Student: How does a nanobody grip a strand edge where exposed backbone and greasy side chains sit among charges? The target is a dinitrogenase iron-molybdenum cofactor biosynthesis protein from Spirochaetota.

Target: MKTAIPTNDKISISNVFGRAEYFAIFDESGIVEILDNRENAKLPGGAGINTAQALIKNEVNRIITIDFGPKAKDTIKDRNIEVIMVKEEKTINDLIKQYK

Starting nanobody: QVQLVESGGGSVQAGGSLRLSCAASGTTISNYNMGWFRQAPGKEREGVAALFTSDGSTYYADSVKGRFTVSLDNAKNTVYLQMNSLKPEDTALYYCAAINASEGKISLRGEYDYWGQGTQVTVSA

Modelled complex:
């Protein structure tokens, strides 16, 4: 199971989804990839859609995020991708421990 | 044809330092994101460090964080791994690897297109 967490610093979860600079992707053994999302993050529009499409392309099954907009939700709606909403900033390592 | 050649391996006592080089030929290294991997006898290959060549942004395995540093010299078409405070458990064959920068990612899991032959690092107690 691949889980993606938006991050700007590779240490803490970002407050934003589509305009996050990176995604940390983890599985049962820990972080497996860092995805560079900066080209999507800079888009004048459609950042959420393009970010969601990038996660689909990278075979992500679960997203842990503080924010998740309606266009990103629509983009993944038929893809069997779980979205876990969290309320506050946490470290990526704490989230991995909780959800791995 | 892309080729990667590692160098700088050798023997050192625990607490010592080594600097590995990975020289690229057949391409400009900035067209790729780079990773460093290692494999000890009887163990699976593991990623230790990786680099986005576009801005020098890095990611490190927890086991080497604070001790190893990746850097890039575009003029020499070479990526480096500075290894400090070496431990016997760092003993391994070290490889560099490259993935097309257009993939937009770095990985510690070895999904890279090009690999070097490796350079041996041996750390004695």
């Amino acid at each position: 199971m691949k889980t993606a967490i938006p991050t700007n610093d590779k240490i803490s979860i970002s407050n934003v989804f589509g305009r996050a600079e990176y995604f940390a992707i983890f599985d049962e053994s820990g972080i497996v990839e860092i995805l560079d999302n900066r080209e999507n993050a800079k888009l004048p529009g459609g950042a959420g859609i393009n970010t969601a499409q990038a996660l689909i392309k990278n075979e992500v099954n679960r997203i842990i995020t503080i924010d998740f907009g309606p266009k990103a939700k629509d983009t993944i709606k038929d893809r069997n991708i779980e979205v876990i909403m969290v309320k506050e900033e946490k470290t990526i390592n704490d989230l991995i421990k909780q959800y791995k | 044809q892309v080729q990667l050649v590692e160098s700088g391996g050798g023997s050192v006592q625990a607490g010592g330092s080594l600097r590995l080089s990975c020289a690229a030929s057949g391409t400009t290294i900035s067209n790729y994101n780079m990773g460093w991997f290692r494999q000890a006898p009887g163990k699976e290959r593991e990623g230790v460090a990786a680099l986005f060549t576009s801005d020098g942004s890095t990611y490190y395995a927890d086991s080497v964080k604070g001790r190893f540093t990746v850097s890039l010299d575009n003029a020499k078409n070479t990526v480096y791994l500075q290894m400090n405070s070496l431990k016997p458990e760092d003993t391994a064959l070290y490889y560099c690897a490259a993935i097309n920068a257009s993939e937009g990612k770095i990985s510690l899991r070895g999904e890279y297109d090009y690999w070097g032959q490796g350079t041996q690092v041996t750390v004695s107690a």

Tutor: It pairs CDR3 with that backbone and sets CDR2 alongside. All structures and outcomes here are computed, not measured. Numbering is sequential along each chain, not by an antibody scheme.

Student: Binder Arg109, in CDR3, forms a salt bridge with target Asp27, hydrogen-bonds to Ser29 and lies against Val32. What does R109Y do?

Tutor: Predicted affinity falls sharply, and no reliable pose emerges. Tyrosine cannot supply the positive charge that Asp27 probably favors.

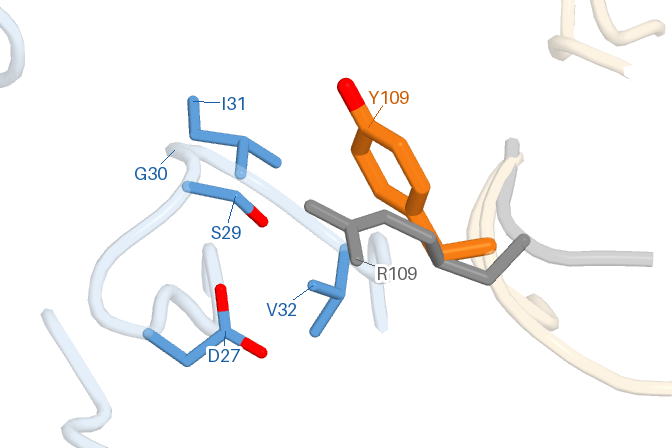
R109Y overlaid on the earlier pose near target Asp27, Ser29 and Val32, with the old side chain gray, the new orange and target residues blue. In every panel, a dashed line is a polar contact in that particular model; the discussion ignores those that don't recur across predictions.

Student: Binder Glu111, in CDR3, sits near the like charge of target Glu33. What about E111T?

Tutor: Predicted affinity holds level, so the start remains the running best. Threonine makes no lasting contact, while binder Lys105 gains a hydrogen bond to target Asn58. The repulsion apparently costs little.

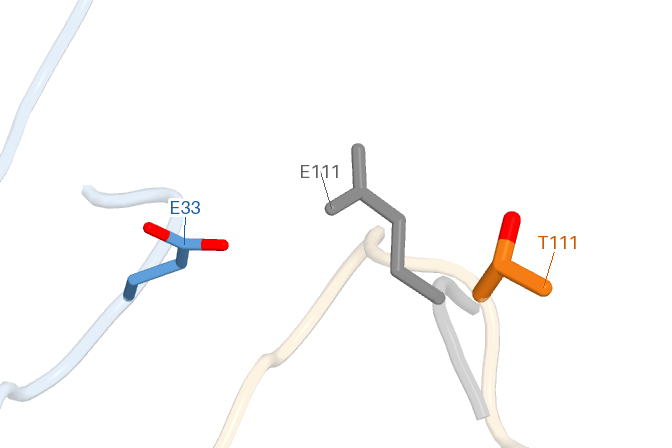
E111T beside target Glu33.

Student: Binder Ile106 pairs backbones with target Ile34 and packs against it, while binder Ser107 bonds to target Val32's backbone and touches Glu33. And I106N+S107F?

Tutor: This candidate is expected to be a much weaker binder, with no dependable pose. Lost hydrophobic packing or added bulk could be responsible.

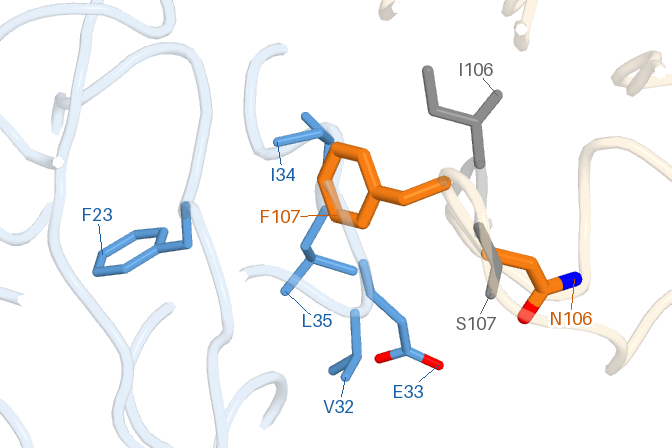
I106N+S107F overlaid on the earlier pose near target Val32, Glu33 and Ile34.

Student: Binder Gly104, in CDR3, pairs backbones with target Asp36. How does G104R fare?

Tutor: Predicted affinity rises, making this the running best. Arginine keeps the pairing and reaches target Glu39 for a salt bridge, the likely benefit. Binder Asp55 also gains a hydrogen bond to target Tyr22.

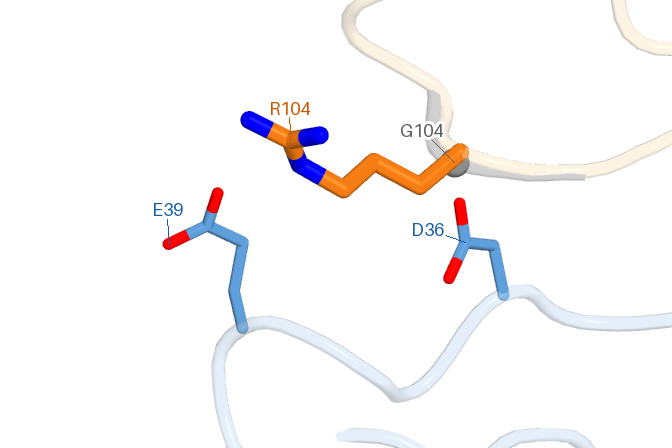
G104R with target Asp36 and Glu39.

Student: In CDR2, binder Ser54 only grazes target Arg38. What follows from S54I?

Tutor: Predicted affinity is about unchanged, and the replacement is dropped. Isoleucine also just grazes Arg38, seemingly finding little to bury, and binder Asp55 loses its bond to target Tyr22.

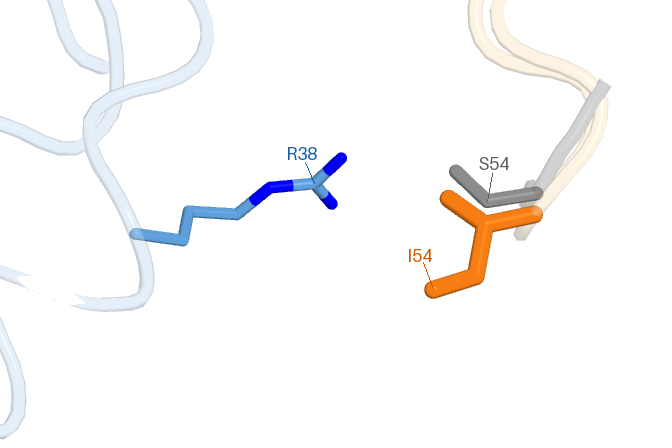
S54I beside target Arg38.

Student: Take I106M+R109L, at the binder's contacts with target Ile34 and Asp27.

Tutor: Expect a far weaker binder, without a trustworthy pose. Leucine cannot form the salt bridge, and methionine may fit differently, but their effects cannot be separated.

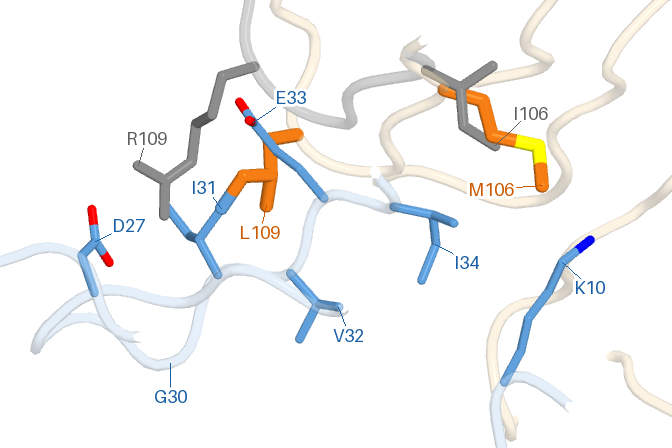
I106M+R109L near target Asp27, Val32 and Ile34.

Student: Binder Ser57, in CDR2, hydrogen-bonds to target Lys10. What about S57N?

Tutor: Predicted affinity barely moves, so serine stays. Asparagine bonds to target Lys10 and Tyr22, while binder Asp55 lets go of Tyr22, perhaps an even trade.

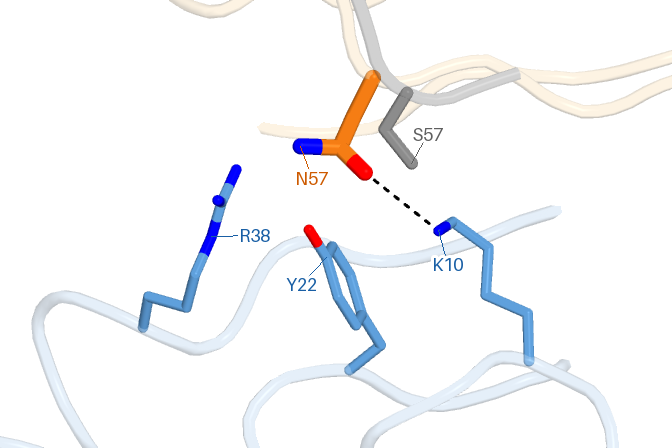
S57N with target Lys10, Tyr22 and Arg38.

Student: Binder Leu108 pairs backbones with target Val32, and binder Glu111 still lies near target Glu33. What does L108M+E111G give?

Tutor: Predicted affinity rises greatly, and both replacements join the running best. Methionine keeps the pairing, and glycine makes no steady contact. Binder Tyr59 now meets target Lys10, and binder Arg109 trades target Ser29 for Gly30's backbone. Since E111T changed little, charge removal alone seems insufficient. The loop may settle differently, but neither replacement can be credited alone.

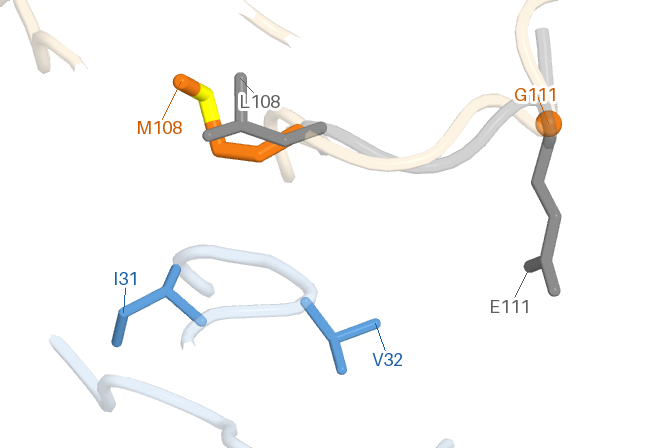
L108M+E111G near target Ile31 and Val32.

Student: Binder Tyr59, in CDR2, covers target Lys10, Ile31 and Ile34. And Y59V?

Tutor: It is expected to be a weaker binder, so tyrosine stays. Valine reaches only Ile34, probably being too small to span the patch. New packing between binder Met108 and target Val32 does not make up for it.

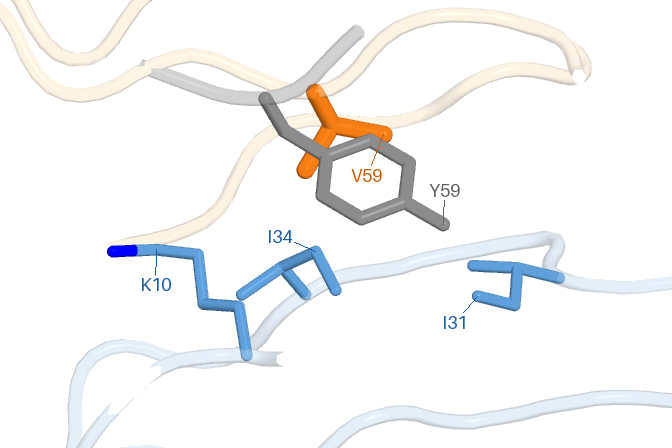
Y59V with target Lys10, Ile31 and Ile34.

Student: Binder Phe52 rests on target Tyr22, Ile34 and Asp36. Binder Lys105 forms a salt bridge with target Glu33 and touches Leu35. What happens with F52Q+K105Q?

Tutor: Predicted affinity falls steeply, and the pose becomes uncertain. An aromatic ring and a positive charge disappear together, and either might matter.

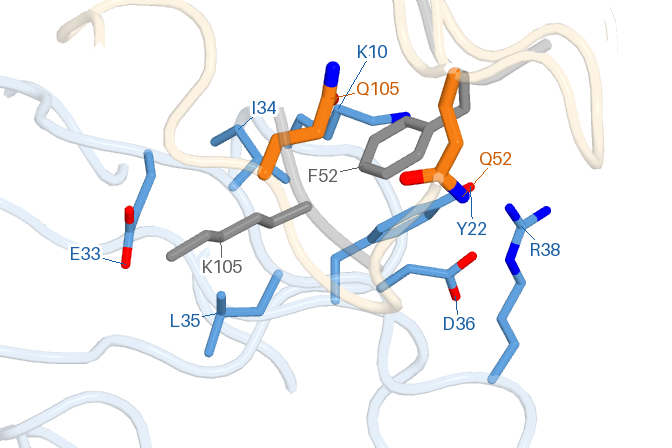
F52Q+K105Q overlaid on the earlier pose near target Tyr22, Glu33, Ile34, Leu35 and Asp36.

Student: In CDR2, binder Asp55 has a salt bridge with target Arg38, and binder Thr58 brushes target Lys10. What about D55G+T58A?

Tutor: This is expected to be a stronger binder and becomes the running best. Both new residues make only glancing contact, but binder Ser54 gains a backbone hydrogen bond to target Arg38. Glycine may let the turn adjust, though alanine could contribute too.

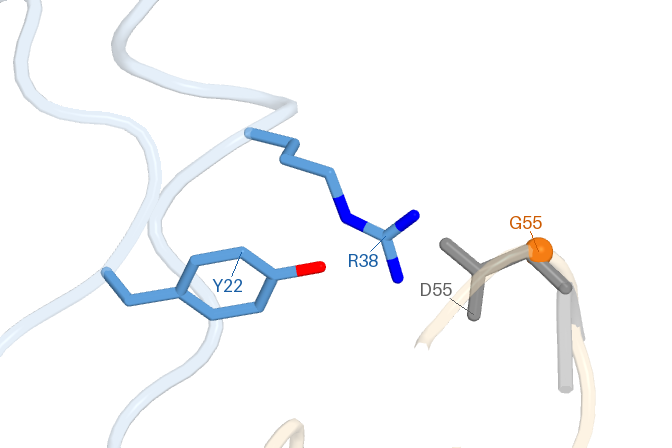
D55G near target Tyr22 and Arg38.

Student: Consider Y59E+M108P, where the binder covers target Lys10, Ile31 and Ile34 and pairs with Val32.

Tutor: Predicted affinity falls a long way, leaving no convincing pose. Glutamate puts charge on a largely greasy patch, and proline lacks the backbone NH used in strand pairing. Either could explain it.

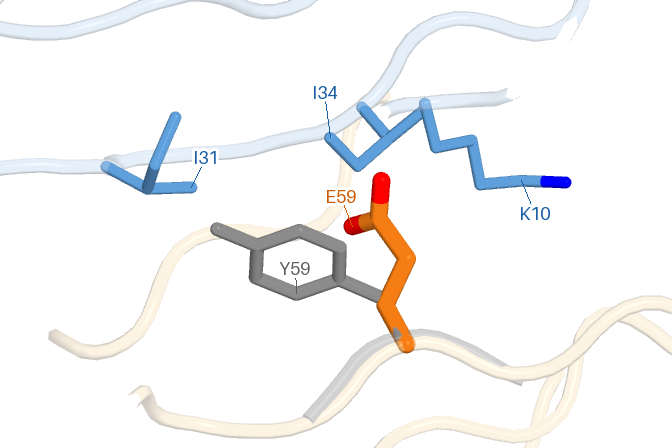
Y59E overlaid on the earlier pose near target Lys10, Ile31 and Ile34.

Student: What about I106D alone, where the binder packs and pairs with target Ile34?

Tutor: A much weaker binder is expected, with no settled pose. Aspartate probably pays heavily to shed water against a hydrophobic neighbor, and it suits strands poorly.

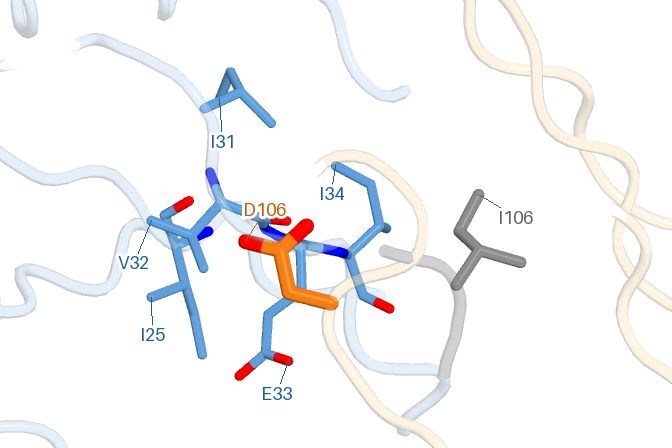
I106D overlaid on the earlier pose near target Ile31, Glu33 and Ile34.

Student: Binder Arg104 pairs with target Asp36. Binder Arg109 now engages target Asp27, Val32 and the backbone from Ser29 to Ile31. How does R104H+R109S do?

Tutor: Predicted affinity falls markedly. Histidine keeps the pairing, but serine retains only Val32. Binder Phe52 also loses target Lys10, and binder Asp62 loses target Asn93. The missing Arg109 network is the likeliest cause, consistent with R109Y, though histidine may share the blame.

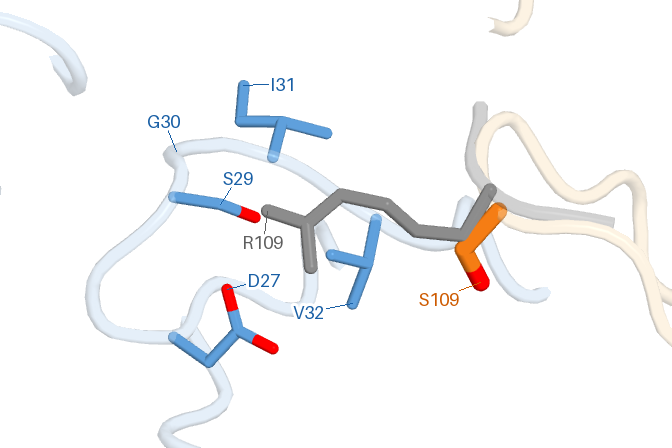
R109S with target Asp27, Ser29, Gly30, Ile31 and Val32.

Student: Binder Ser107 hydrogen-bonds to target Val32's backbone. What does S107P do?

Tutor: Predicted affinity rises, and proline enters the running best. It only skims target Val32 and Glu33, while binder Lys105 gains packing on Glu33 and a hydrogen bond to target Asn58. Proline may stiffen the loop in its bound shape.

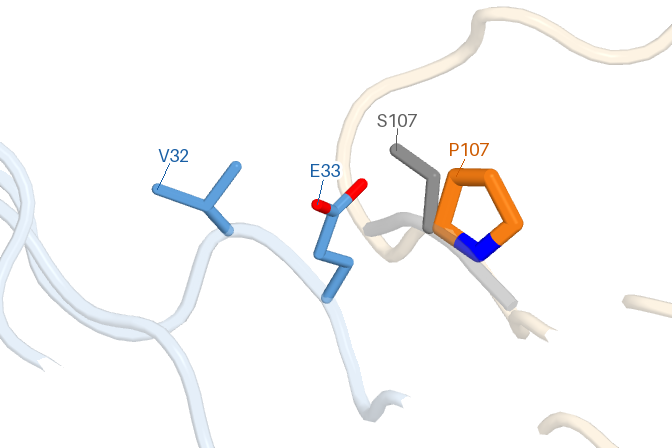
S107P beside target Val32 and Glu33.

Student: Binder Ala58 brushes target Lys10, and binder Ile106 still lies on target Ile34. And A58G+I106N?

Tutor: The candidate is expected to be a far weaker binder, with no credible pose. Given I106D, a polar residue against Ile34 is the main suspect, although glycine's effect is not isolated.

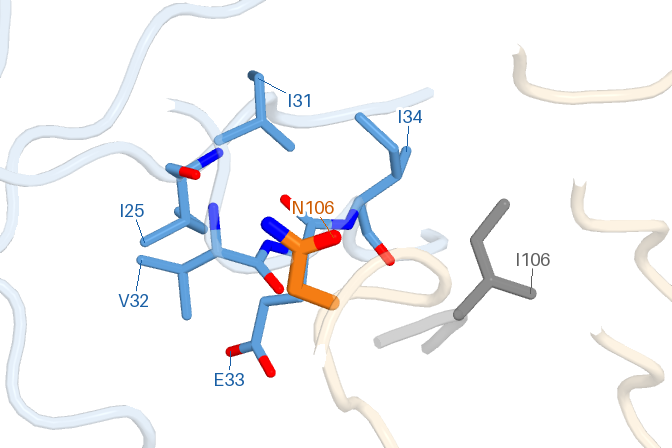
I106N overlaid on the earlier pose near target Ile31, Glu33 and Ile34.

Student: Which design comes out best?

Tutor: The one carrying D55G+T58A+G104R+S107P+L108M+E111G. It has a confidently modelled interface and is expected to be a much stronger binder than the start.

Final nanobody: QVQLVESGGGSVQAGGSLRLSCAASGTTISNYNMGWFRQAPGKEREGVAALFTSGGSAYYADSVKGRFTVSLDNAKNTVYLQMNSLKPEDTALYYCAAINASERKIPMRGGYDYWGQGTQVTVSA

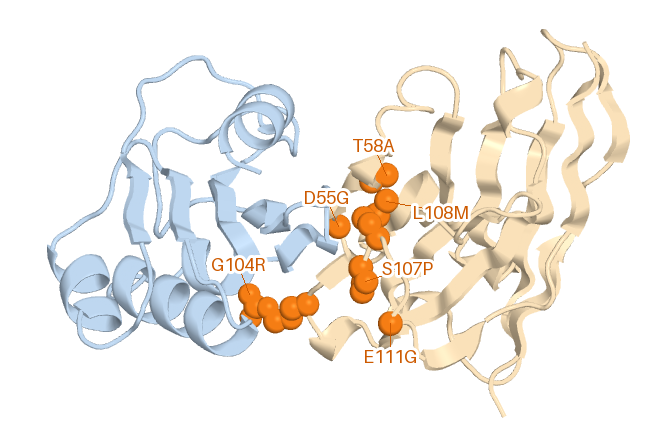
The final complex, with the target pale blue, the binder pale orange and side chains that differ from the start as orange spheres.

Student: What does this target want from a binder?

Tutor: The predictions favor backbone pairing from binder positions 104, 106 and 108 to target Asp36, Ile34 and Val32. Around it, they favor hydrophobic Ile106 against target Ile34, Arg109 reaching target Asp27 and the adjoining loop, and a broad ring at binder position 59 over target Lys10, Ile31 and Ile34. Arginine at 104 and proline at 107 each help, although the salt bridge to target Glu39 does not persist.

Binder Phe52 and Lys105 look worth keeping, as do the paired replacements Met108 with Gly111 and Gly55 with Ala58, but none is shown to matter alone. Binder positions 54 and 57 tolerate some change. Avoid polar or acidic residues at 106, losing the arginine at 109, shrinking Tyr59 and, probably, proline where the backbone must donate a hydrogen bond.